Substitutions in a nanobody against a bacterial nucleotidyltransferase domain-containing protein

A surface that mixes hydrophobic side chains, charges and exposed backbone poses a chemical problem: a binder has to cover the nonpolar parts without leaving the polar groups stripped of water and unpaired. The site on this target, a bacterial nucleotidyltransferase domain-containing protein, was such a surface, formed from strands and helices. All structures and outcomes here came from a structure prediction model and its assessment of the interface, with nothing measured in an assay.

Target sequence: MASQFGLDASVIHRIRETLAGFPEIRRAVLYGSRAKGDFRPGSDIDLTLDTEGDTSLGFLYRVMEAIEELDLIYSFDISLFAHIENENLIEHIERVGVAFYHAETFAAEQAEKGRRLIYSEQSYQSEA

Starting nanobody: EVQLVESGGGLVQAGGSLRLSCVASGITIGNKWMAWYRQPPGNERDWVATILSRGTLYADSVKGRFTVSRDNAKNTLYLQMNSLEPEDTATYYCWDARNRIWGQGTLVTVSS

Computed backbone of the complex, before any changes:
């Protein structure tokens, strides 16, 4: 299985699926060692989010809680990009950040998958 | 104060091309996380493309036809739109992720 960022495709998909459960999250950018390619097996998954609407600390905690429910072995560092005050961190993200999740791209992929499933079910029912 | 100003919109026939510009002031656009959106008449704003220093992503509906680029000497983000279709008719906005700021938009009308 091809890995990206030192993560299995299934791990990546589960994280993206969890983020997709929050409509306020429009994009997530991966940074840090996994984005640079100098990660170790135990390296954090560093994500910063671009969001719409009112995003409180409570919102961020709910996102982190949903990620914890995945019961993955990785540690996550999750932030809201617009709220980061550390200029060195902002510059790092801008320099090395890679797209991890886009709501619109993920939604289109899931819609295509759903169409295939519905077609497959209709074929079975048709033949049964 | 950060400002984004779009220009380059207009009327074009299907199959034609346009290049949109987004001039920034108050920031240097360099390697910043930026995007293009569009709002078709009477519809919600749709994502078109995102540019990061390490890559560019496109909505499926524009992939292969639109290209995002930057000219750092002019502090300008571009959207090159080729093979335009009537469905591309919209007001186009550039957007800056850090400051969460939109431009005023530039209207593109594609006639059949």
């Amino acid at each position: 299985m091809a890995s990206q960022f030192g993560l299995d495709a299934s791990v990546i998909h589960r994280i993206r699926e969890t983020l997709a459960g929050f409509p306020e999250i429009r994009r997530a950018v991966l940074y840090g060692s996994r984005a640079k390619g100098d990660f170790r097996p135990g390296s954090d998954i560093d994500l910063t989010l671009d969001t719409e609407g009112d995003t409180s600390l409570g919102f961020l905690y709910r996102v982190m809680e949903a990620i914890e429910e995945l019961d993955l072995i990785y540690s996550f560092d999750i932030s809201l990009f617009a709220h980061i005050e550390n200029e060195n961190l902002i510059e790092h993200i801008e320099r090395v950040g890679v797209a991890f999740y886009h709501a619109e791209t993920f939604a289109a992929e899931q819609a295509e998958k759903g169409r295939r499933l519905i077609y497959s079910e209709q074929s079975y029912q048709s033949e049964a | 104060e950060v400002q984004l100003v779009e220009s380059g919109g207009g009327l074009v026939q299907a199959g034609g091309s346009l290049r949109l510009s987004c001039v920034a002031s108050g920031i240097t656009i360099g390697n910043k996380w930026m995007a293009w959106y569009r709002q078709p008449p009477g519809n919600e704003r749709d994502w078109v493309a995102t540019i990061l220093s390490r890559g560019t992503l496109y909505a499926d509906s524009v992939k292969g036809r639109f290209t995002v680029s930057r000219d750092n000497a002019k502090n300008t983000l571009y959207l090159q739109m080729n093979s335009l279709e009537p469905e591309d008719t919209a007001t186009y906005y550039c957007w800056d992720a850090r400051n969460r700021i939109w431009g005023q938009g530039t209207l593109v009308t594609v006639s059949s």

Residues are numbered sequentially along each chain, not by an antibody scheme. Each mutant was made from the working design, meaning the best design up to that point, and was compared with it.

Leu52→Tyr, in the binder's CDR2, was strongly disfavored by the calculation. Leucine had rested on a hydrophobic patch made of the target's Val29, Val98 and Ala99, and with tyrosine the nanobody could not be placed reliably. A longer, rigid side chain with a polar tip may have been hard to accommodate in this design.

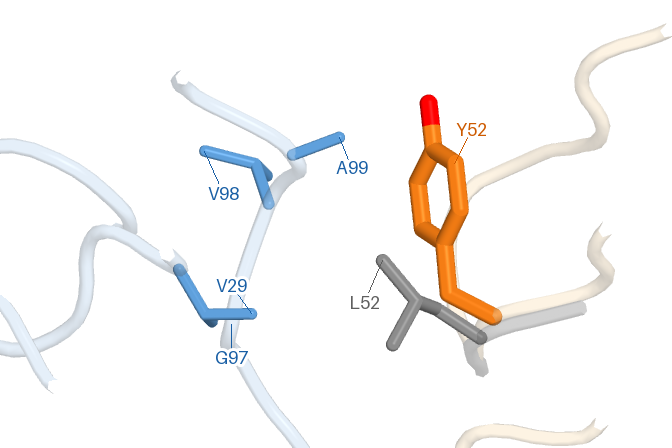
Leu52→Tyr beside target Val29, Val98 and Ala99, with the old side chain in gray, the new one in orange and target residues in blue. Each close-up shows one of several predicted models, with close polar atoms joined by dashes; a bond that most other predictions lack is treated as absent in the text.

Predicted affinity was much lower for Arg54→Tyr, also in CDR2. Arginine had hydrogen-bonded to the backbone of target Val96 while lying against Val96 and Val98. The mutant gave no trustworthy complex, so it is only an inference that a broad aromatic ring fitted poorly where a flexible chain had lain.

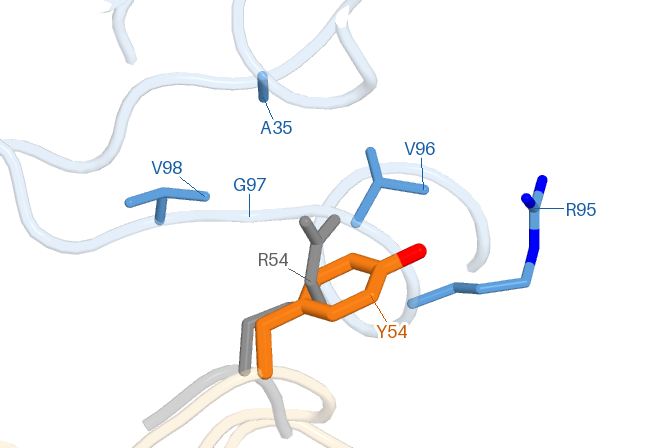
Arg54→Tyr with target Ala35 and Arg95 through Val98.

Asn31→Val, in CDR1, was predicted to be harmless but brought no gain, and it was not kept. Valine touched target Glu94 as asparagine had, suggesting that this contact did not need an amide. Elsewhere, binder Thr50 came against target Arg27, and binder Arg98 lost its hydrogen bonds to the backbone of target Ala82 and Ile84.

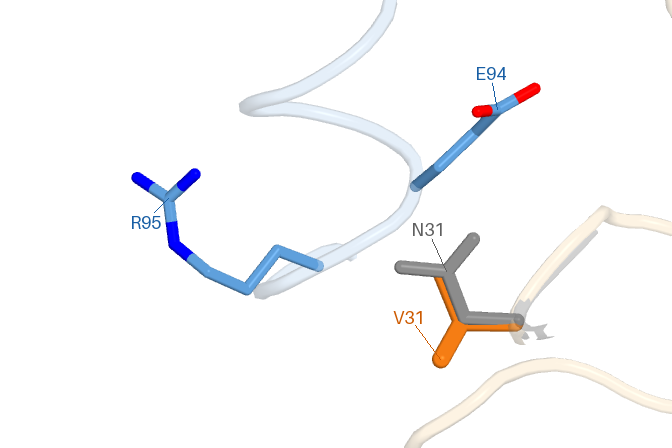
Asn31→Val next to target Glu94 and Arg95.

The predicted effect of Arg54→Gly was neutral, and arginine stayed. The old contacts with target Val96 and Val98 gave way to a hydrogen bond between the glycine backbone and that of target Gly97, while binder Asn31 lost touch with target Glu94. Main-chain pairing apparently could stand in for the long side chain.

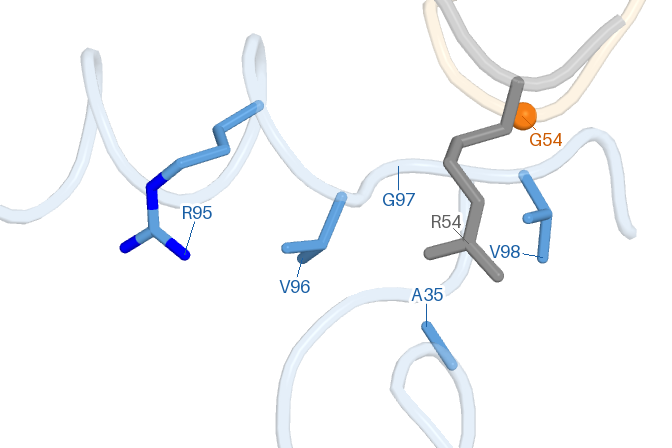
Arg54→Gly alongside target Val96, Gly97 and Val98.

In CDR3, Arg100→Asn was predicted to be very harmful. Arginine had formed a salt bridge with target Asp50, hydrogen-bonded to the backbone of Thr51 and touched Ala82. No dependable binding mode emerged with asparagine, which is uncharged and was probably too short to reach the same partners.

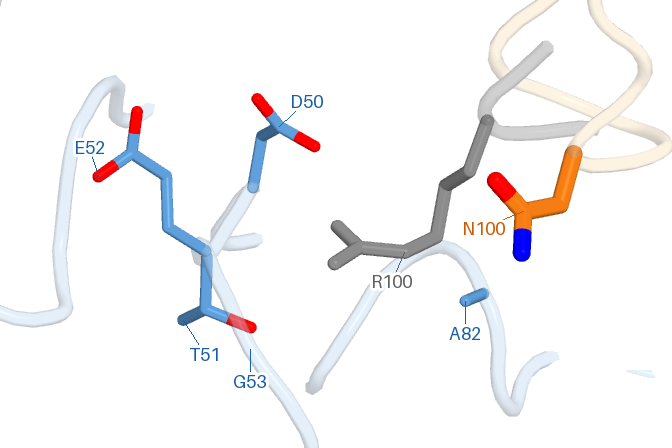
Arg100→Asn with target Asp50, Thr51 and Ala82.

Arg98→Tyr, in the same loop, had a large negative predicted effect. The arginine had lain against target Phe81 and Ile90 and donated hydrogen bonds to the backbone of Ala82 and Ile84. The mutant's position on the target was uncertain. Tyrosine offers nonpolar surface, but it presumably could not replace a charged, branched hydrogen-bond donor on a flexible stem.

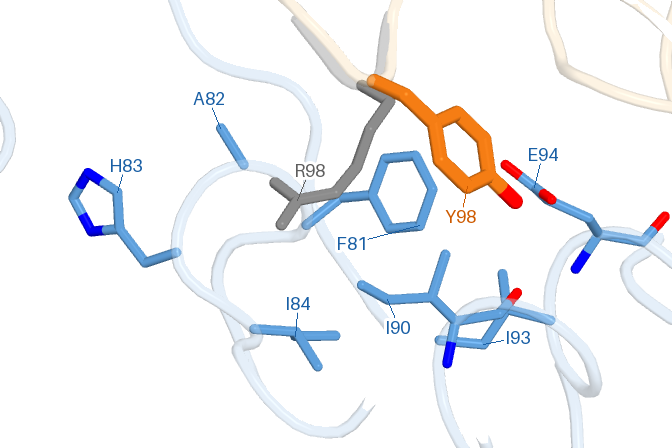
Arg98→Tyr laid onto the earlier design's pose, among target Phe81, Ala82, Ile84 and Ile90.

The calculation heavily disfavored Ala97→Trp, another CDR3 substitution. Alanine's methyl group had sat directly against target Phe81, and the model found no convincing arrangement with tryptophan. The likeliest reading is that a space suited to a methyl group had no room for an indole.

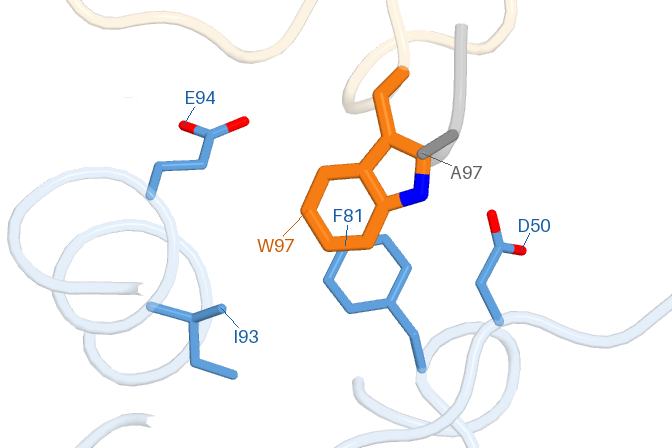
Ala97→Trp near target Asp50, Phe81, Ile93 and Glu94.

With Leu52→Pro, predicted affinity was far lower. In place of leucine's fit against target Val29, Val98 and Ala99, there was no well-defined complex to inspect. Proline has less reach, restricts the backbone and lacks an amide hydrogen, so it may have both uncovered the patch and distorted CDR2.

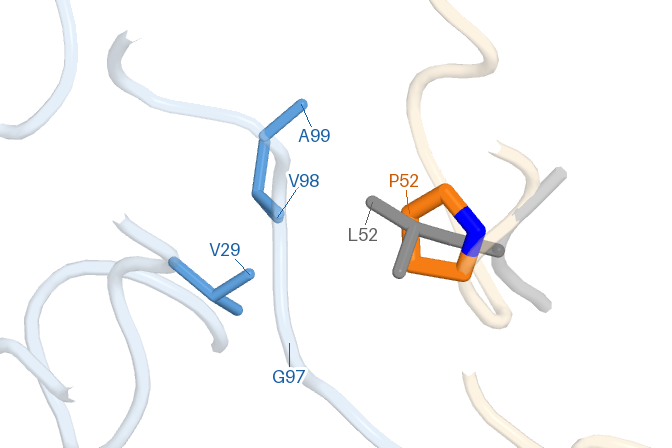
Leu52→Pro with target Val29 and Gly97 through Ala99.

Arg98→Val was predicted to do severe harm, and it left the docking unresolved. Valine's side chain could not donate arginine's hydrogen bonds to the backbone of target Ala82 and Ile84, and it probably fell short of Phe81 and Ile90. Together with the tyrosine result, this suggested that nonpolar surface alone was not enough here.

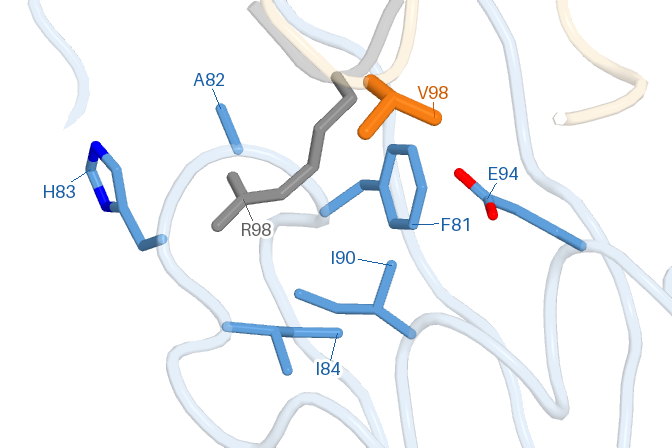
Arg98→Val superimposed on the earlier design's pose, with target Phe81, Ala82, Ile84 and Ile90.

Arg54→Ser left predicted affinity about where it was and was not adopted. Serine gave up arginine's contacts with target Val96, but it still touched Val98 and hydrogen-bonded to the backbone of Gly97. As with glycine, a small residue that engaged the target's main chain seemed sufficient.

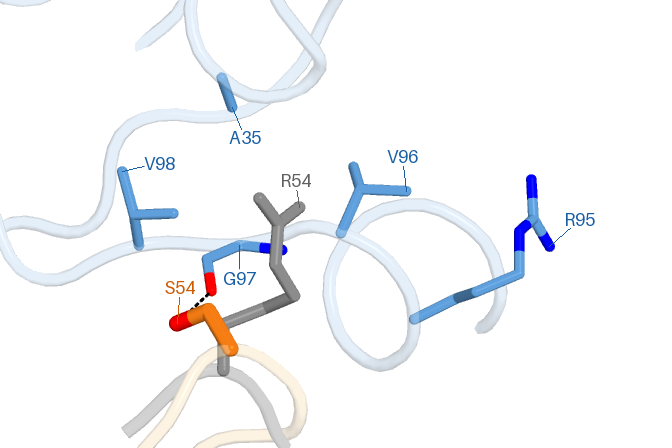
Arg54→Ser beside target Val96, Gly97 and Val98.

For Trp33→Arg, in CDR1, the predicted effect was sharply negative. The indole had spread across target Arg27, Val29, Asp50 and Phe81, and without it the model could not settle on a complex. Although arginine might in principle pair with Asp50, it would supply less flat nonpolar surface and bring a positive charge near Arg27. Either could have contributed.

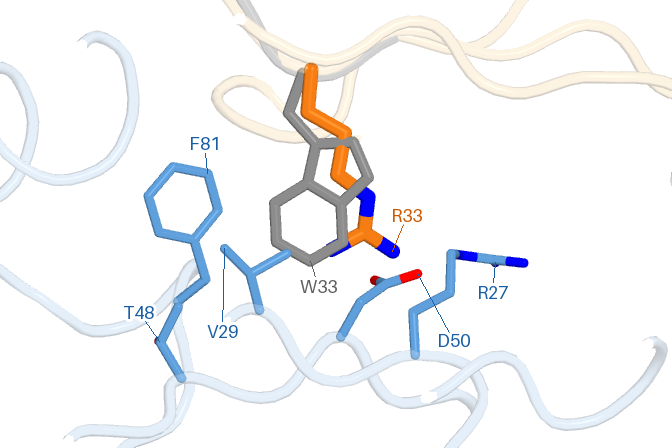
Trp33→Arg placed on the earlier design's pose, facing target Arg27, Val29, Asp50 and Phe81.

Predicted affinity was much higher with Lys32→Arg, also in CDR1, and this mutant became the working design. Lysine had formed a salt bridge with target Glu94, whereas the new arginine only rested against it. Binder Arg98 now made a salt bridge to Glu94 and released its hydrogen bonds to the backbone of target Ala82 and Ile84. The benefit may therefore have been indirect: a substitution that conserved charge in one loop changed the partners of a side chain in another.

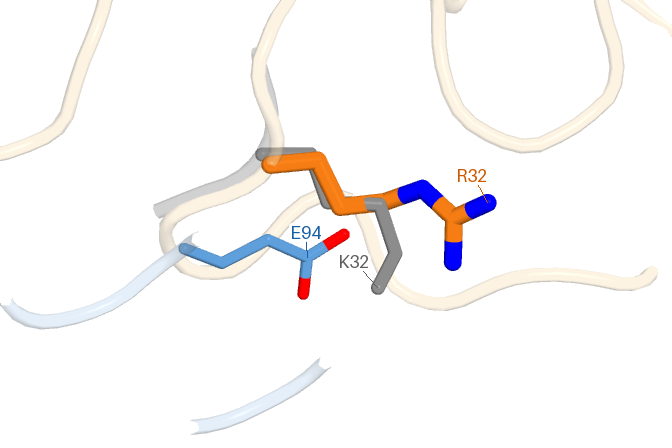
Lys32→Arg next to target Glu94.

Leu57→Val, in CDR2, was plainly favored by the calculation and joined Arg32 in the working design. Leucine had touched target Ala99 and His102, and the shorter valine kept only His102. Binder Trp47, however, gained a contact with target Arg27, and binder Thr50 settled against target His102, as it had in the starting design. Trimming the side chain may have let nearby residues sit closer to the target.

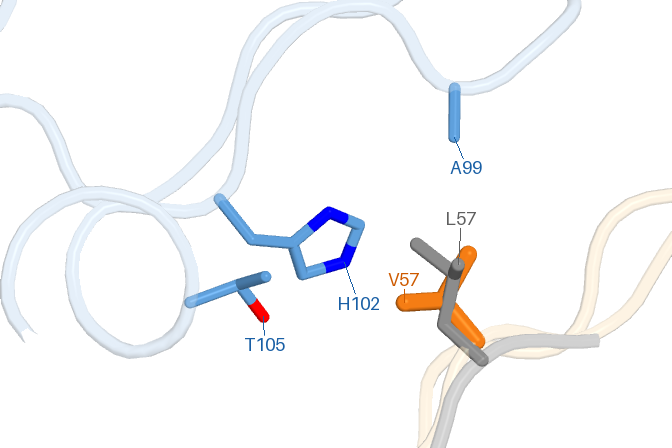
Leu57→Val with target Ala99, His102 and Thr105.

Arg98→Tyr, repeated with Arg32 and Val57 in place, gave far lower predicted affinity. By now Arg98 formed salt bridges with target Glu87 and Glu94 while leaning on Ile90. Neutral tyrosine could not supply those ion pairs, a plausible reason why no credible complex was obtained.

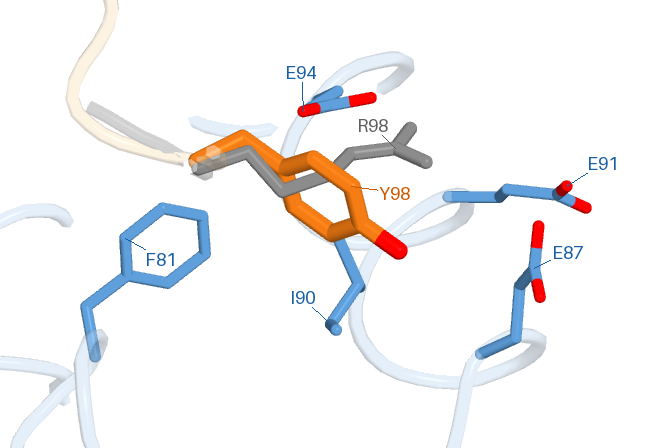
Arg98→Tyr overlaid on the earlier design's pose, near target Glu87, Ile90 and Glu94.

Leu52→Tyr, also repeated on the updated design, was predicted to be harmless, though without a gain it was not carried forward. Tyrosine kept leucine's contacts with target Val29 and Ala99, lost Val98, and both touched and hydrogen-bonded to His102. Binder Trp33 left target Asp50, met Thr48 and Ile93, and hydrogen-bonded to the backbone of Glu94, while binder Asn31 and Arg32 came away from that glutamate. The same substitution had been strongly disfavored in the starting design, so the changes at binder positions 32 and 57 seem, singly or together, to have let the interface adjust around the ring.

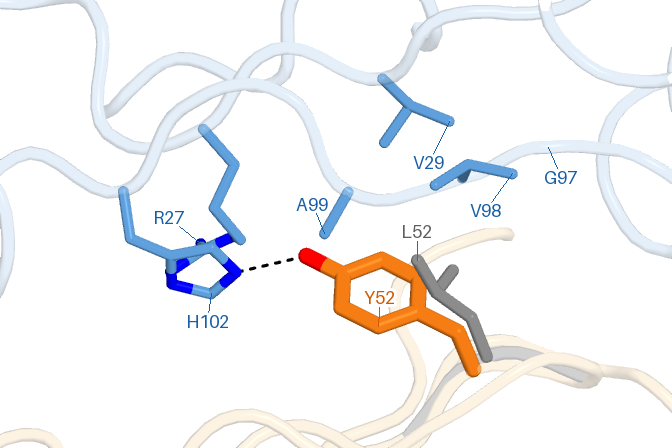
Leu52→Tyr among target Val29, Val98, Ala99 and His102.

The calculation was indifferent to Arg54→Asn, and the working design stood. Arginine in this design hydrogen-bonded to the backbone of target Ala35 and Val96 and touched Val96 and Val98. Asparagine bonded to the backbone of Arg95, Val96 and Gly97 and stayed against Val98. Its amide suited this run of exposed main chain, again suggesting that a positive charge was unnecessary.

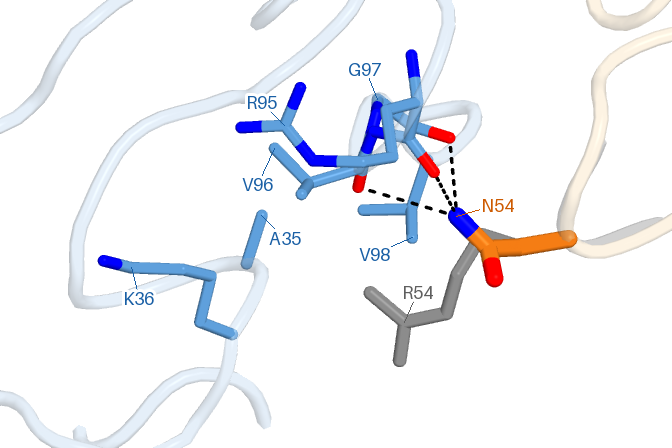
Arg54→Asn with target Ala35 and the stretch from Arg95 to Val98.

Leu52→Met had a strongly negative predicted effect. Methionine still reached target Val29 but exchanged Val98 and Ala99 for Gly97. Binder Arg32 also lost target Glu94, and binder Trp47 lost target Arg27. Hydrophobic character alone was apparently insufficient, and the unbranched chain may have matched the patch less well than leucine's forked end.

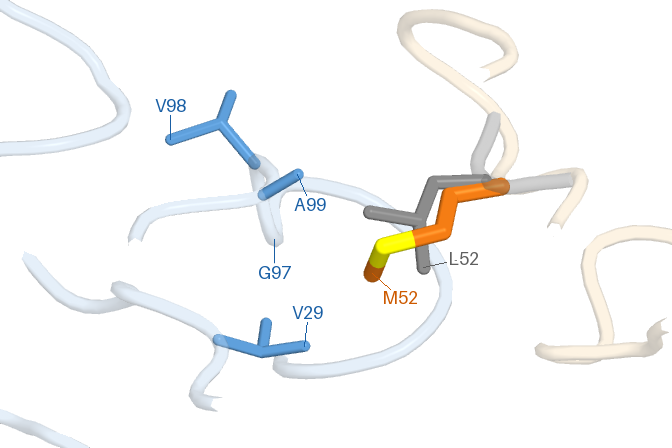
Leu52→Met beside target Val29, Gly97, Val98 and Ala99.

Ser53→Ala, in CDR2, made little difference to predicted affinity, and serine was retained. Its hydrogen bonds to the backbone of target Glu94 and Arg95 were replaced by simple contact between alanine and Arg95. Those bonds may have been worth little overall, as often happens when water can satisfy the same groups.

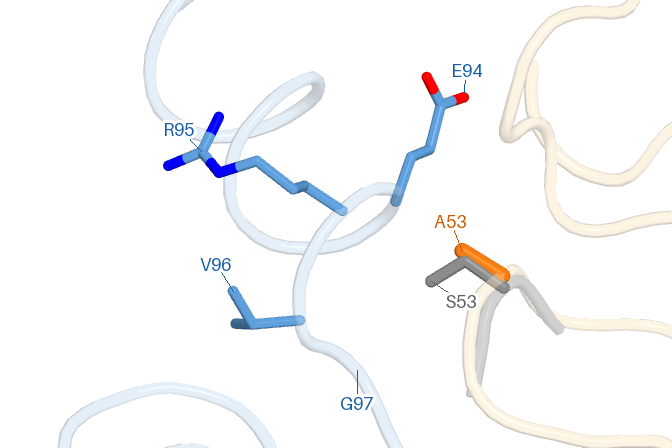
Ser53→Ala alongside target Glu94 through Gly97.

Asn31→Tyr was neither favored nor disfavored by the calculation and was not kept. The ring preserved the contact with target Glu94 and extended to Arg95. Since valine had also been tolerated, this position probably lay at the rim of the interface, where additional contact counted for little.

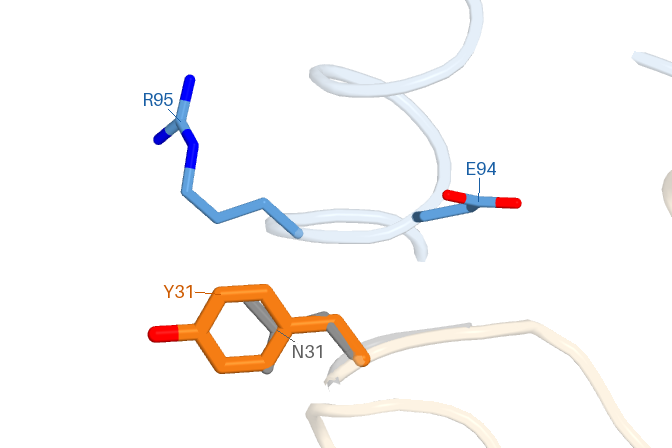
Asn31→Tyr with target Glu94 and Arg95.

The best design overall carried Lys32→Arg and Leu57→Val. Its predicted affinity was much higher than that of the starting nanobody, and its interface was modelled with confidence.

Final nanobody: EVQLVESGGGLVQAGGSLRLSCVASGITIGNRWMAWYRQPPGNERDWVATILSRGTVYADSVKGRFTVSRDNAKNTLYLQMNSLEPEDTATYYCWDARNRIWGQGTLVTVSS

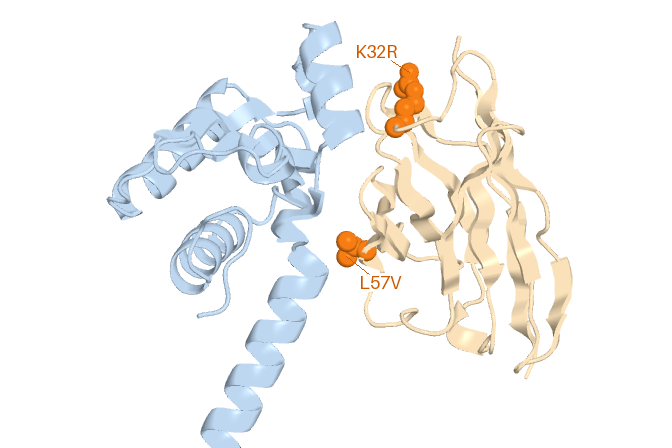
The whole final complex, with the target in pale blue, the binder in pale orange and the side chains from Lys32→Arg and Leu57→Val as orange spheres.

Against this target, the predictions favored a closely fitted nonpolar center with arginines facing the acidic residues. In the center, binder Trp33 covered target Val29, Asp50 and Phe81, the small binder Ala97 met Phe81, and binder Leu52 lay on target Val29, Val98 and Ala99. Binder Arg98 paired with target Glu87 and Glu94, and arginine was preferred to lysine at binder position 32. Arginine was also preferred to asparagine at binder position 100, although in the final complex it only touched target Ala82, so its early salt bridge may not be the whole explanation. At binder position 57, next to target His102, the calculation preferred valine to leucine.

The predictions allowed more freedom at binder position 31, which accepted valine or tyrosine, at 53, which accepted alanine, and at 54, where glycine, serine and asparagine each found a hydrogen bond to the target backbone. They argued against arginine at 33, proline or methionine at 52, tyrosine at 54, tryptophan at 97, and tyrosine or valine at 98. Tyrosine at 52 was tolerated only in the design carrying Arg32 and Val57, so a substitution's predicted effect is worth checking again once other parts of the interface have changed.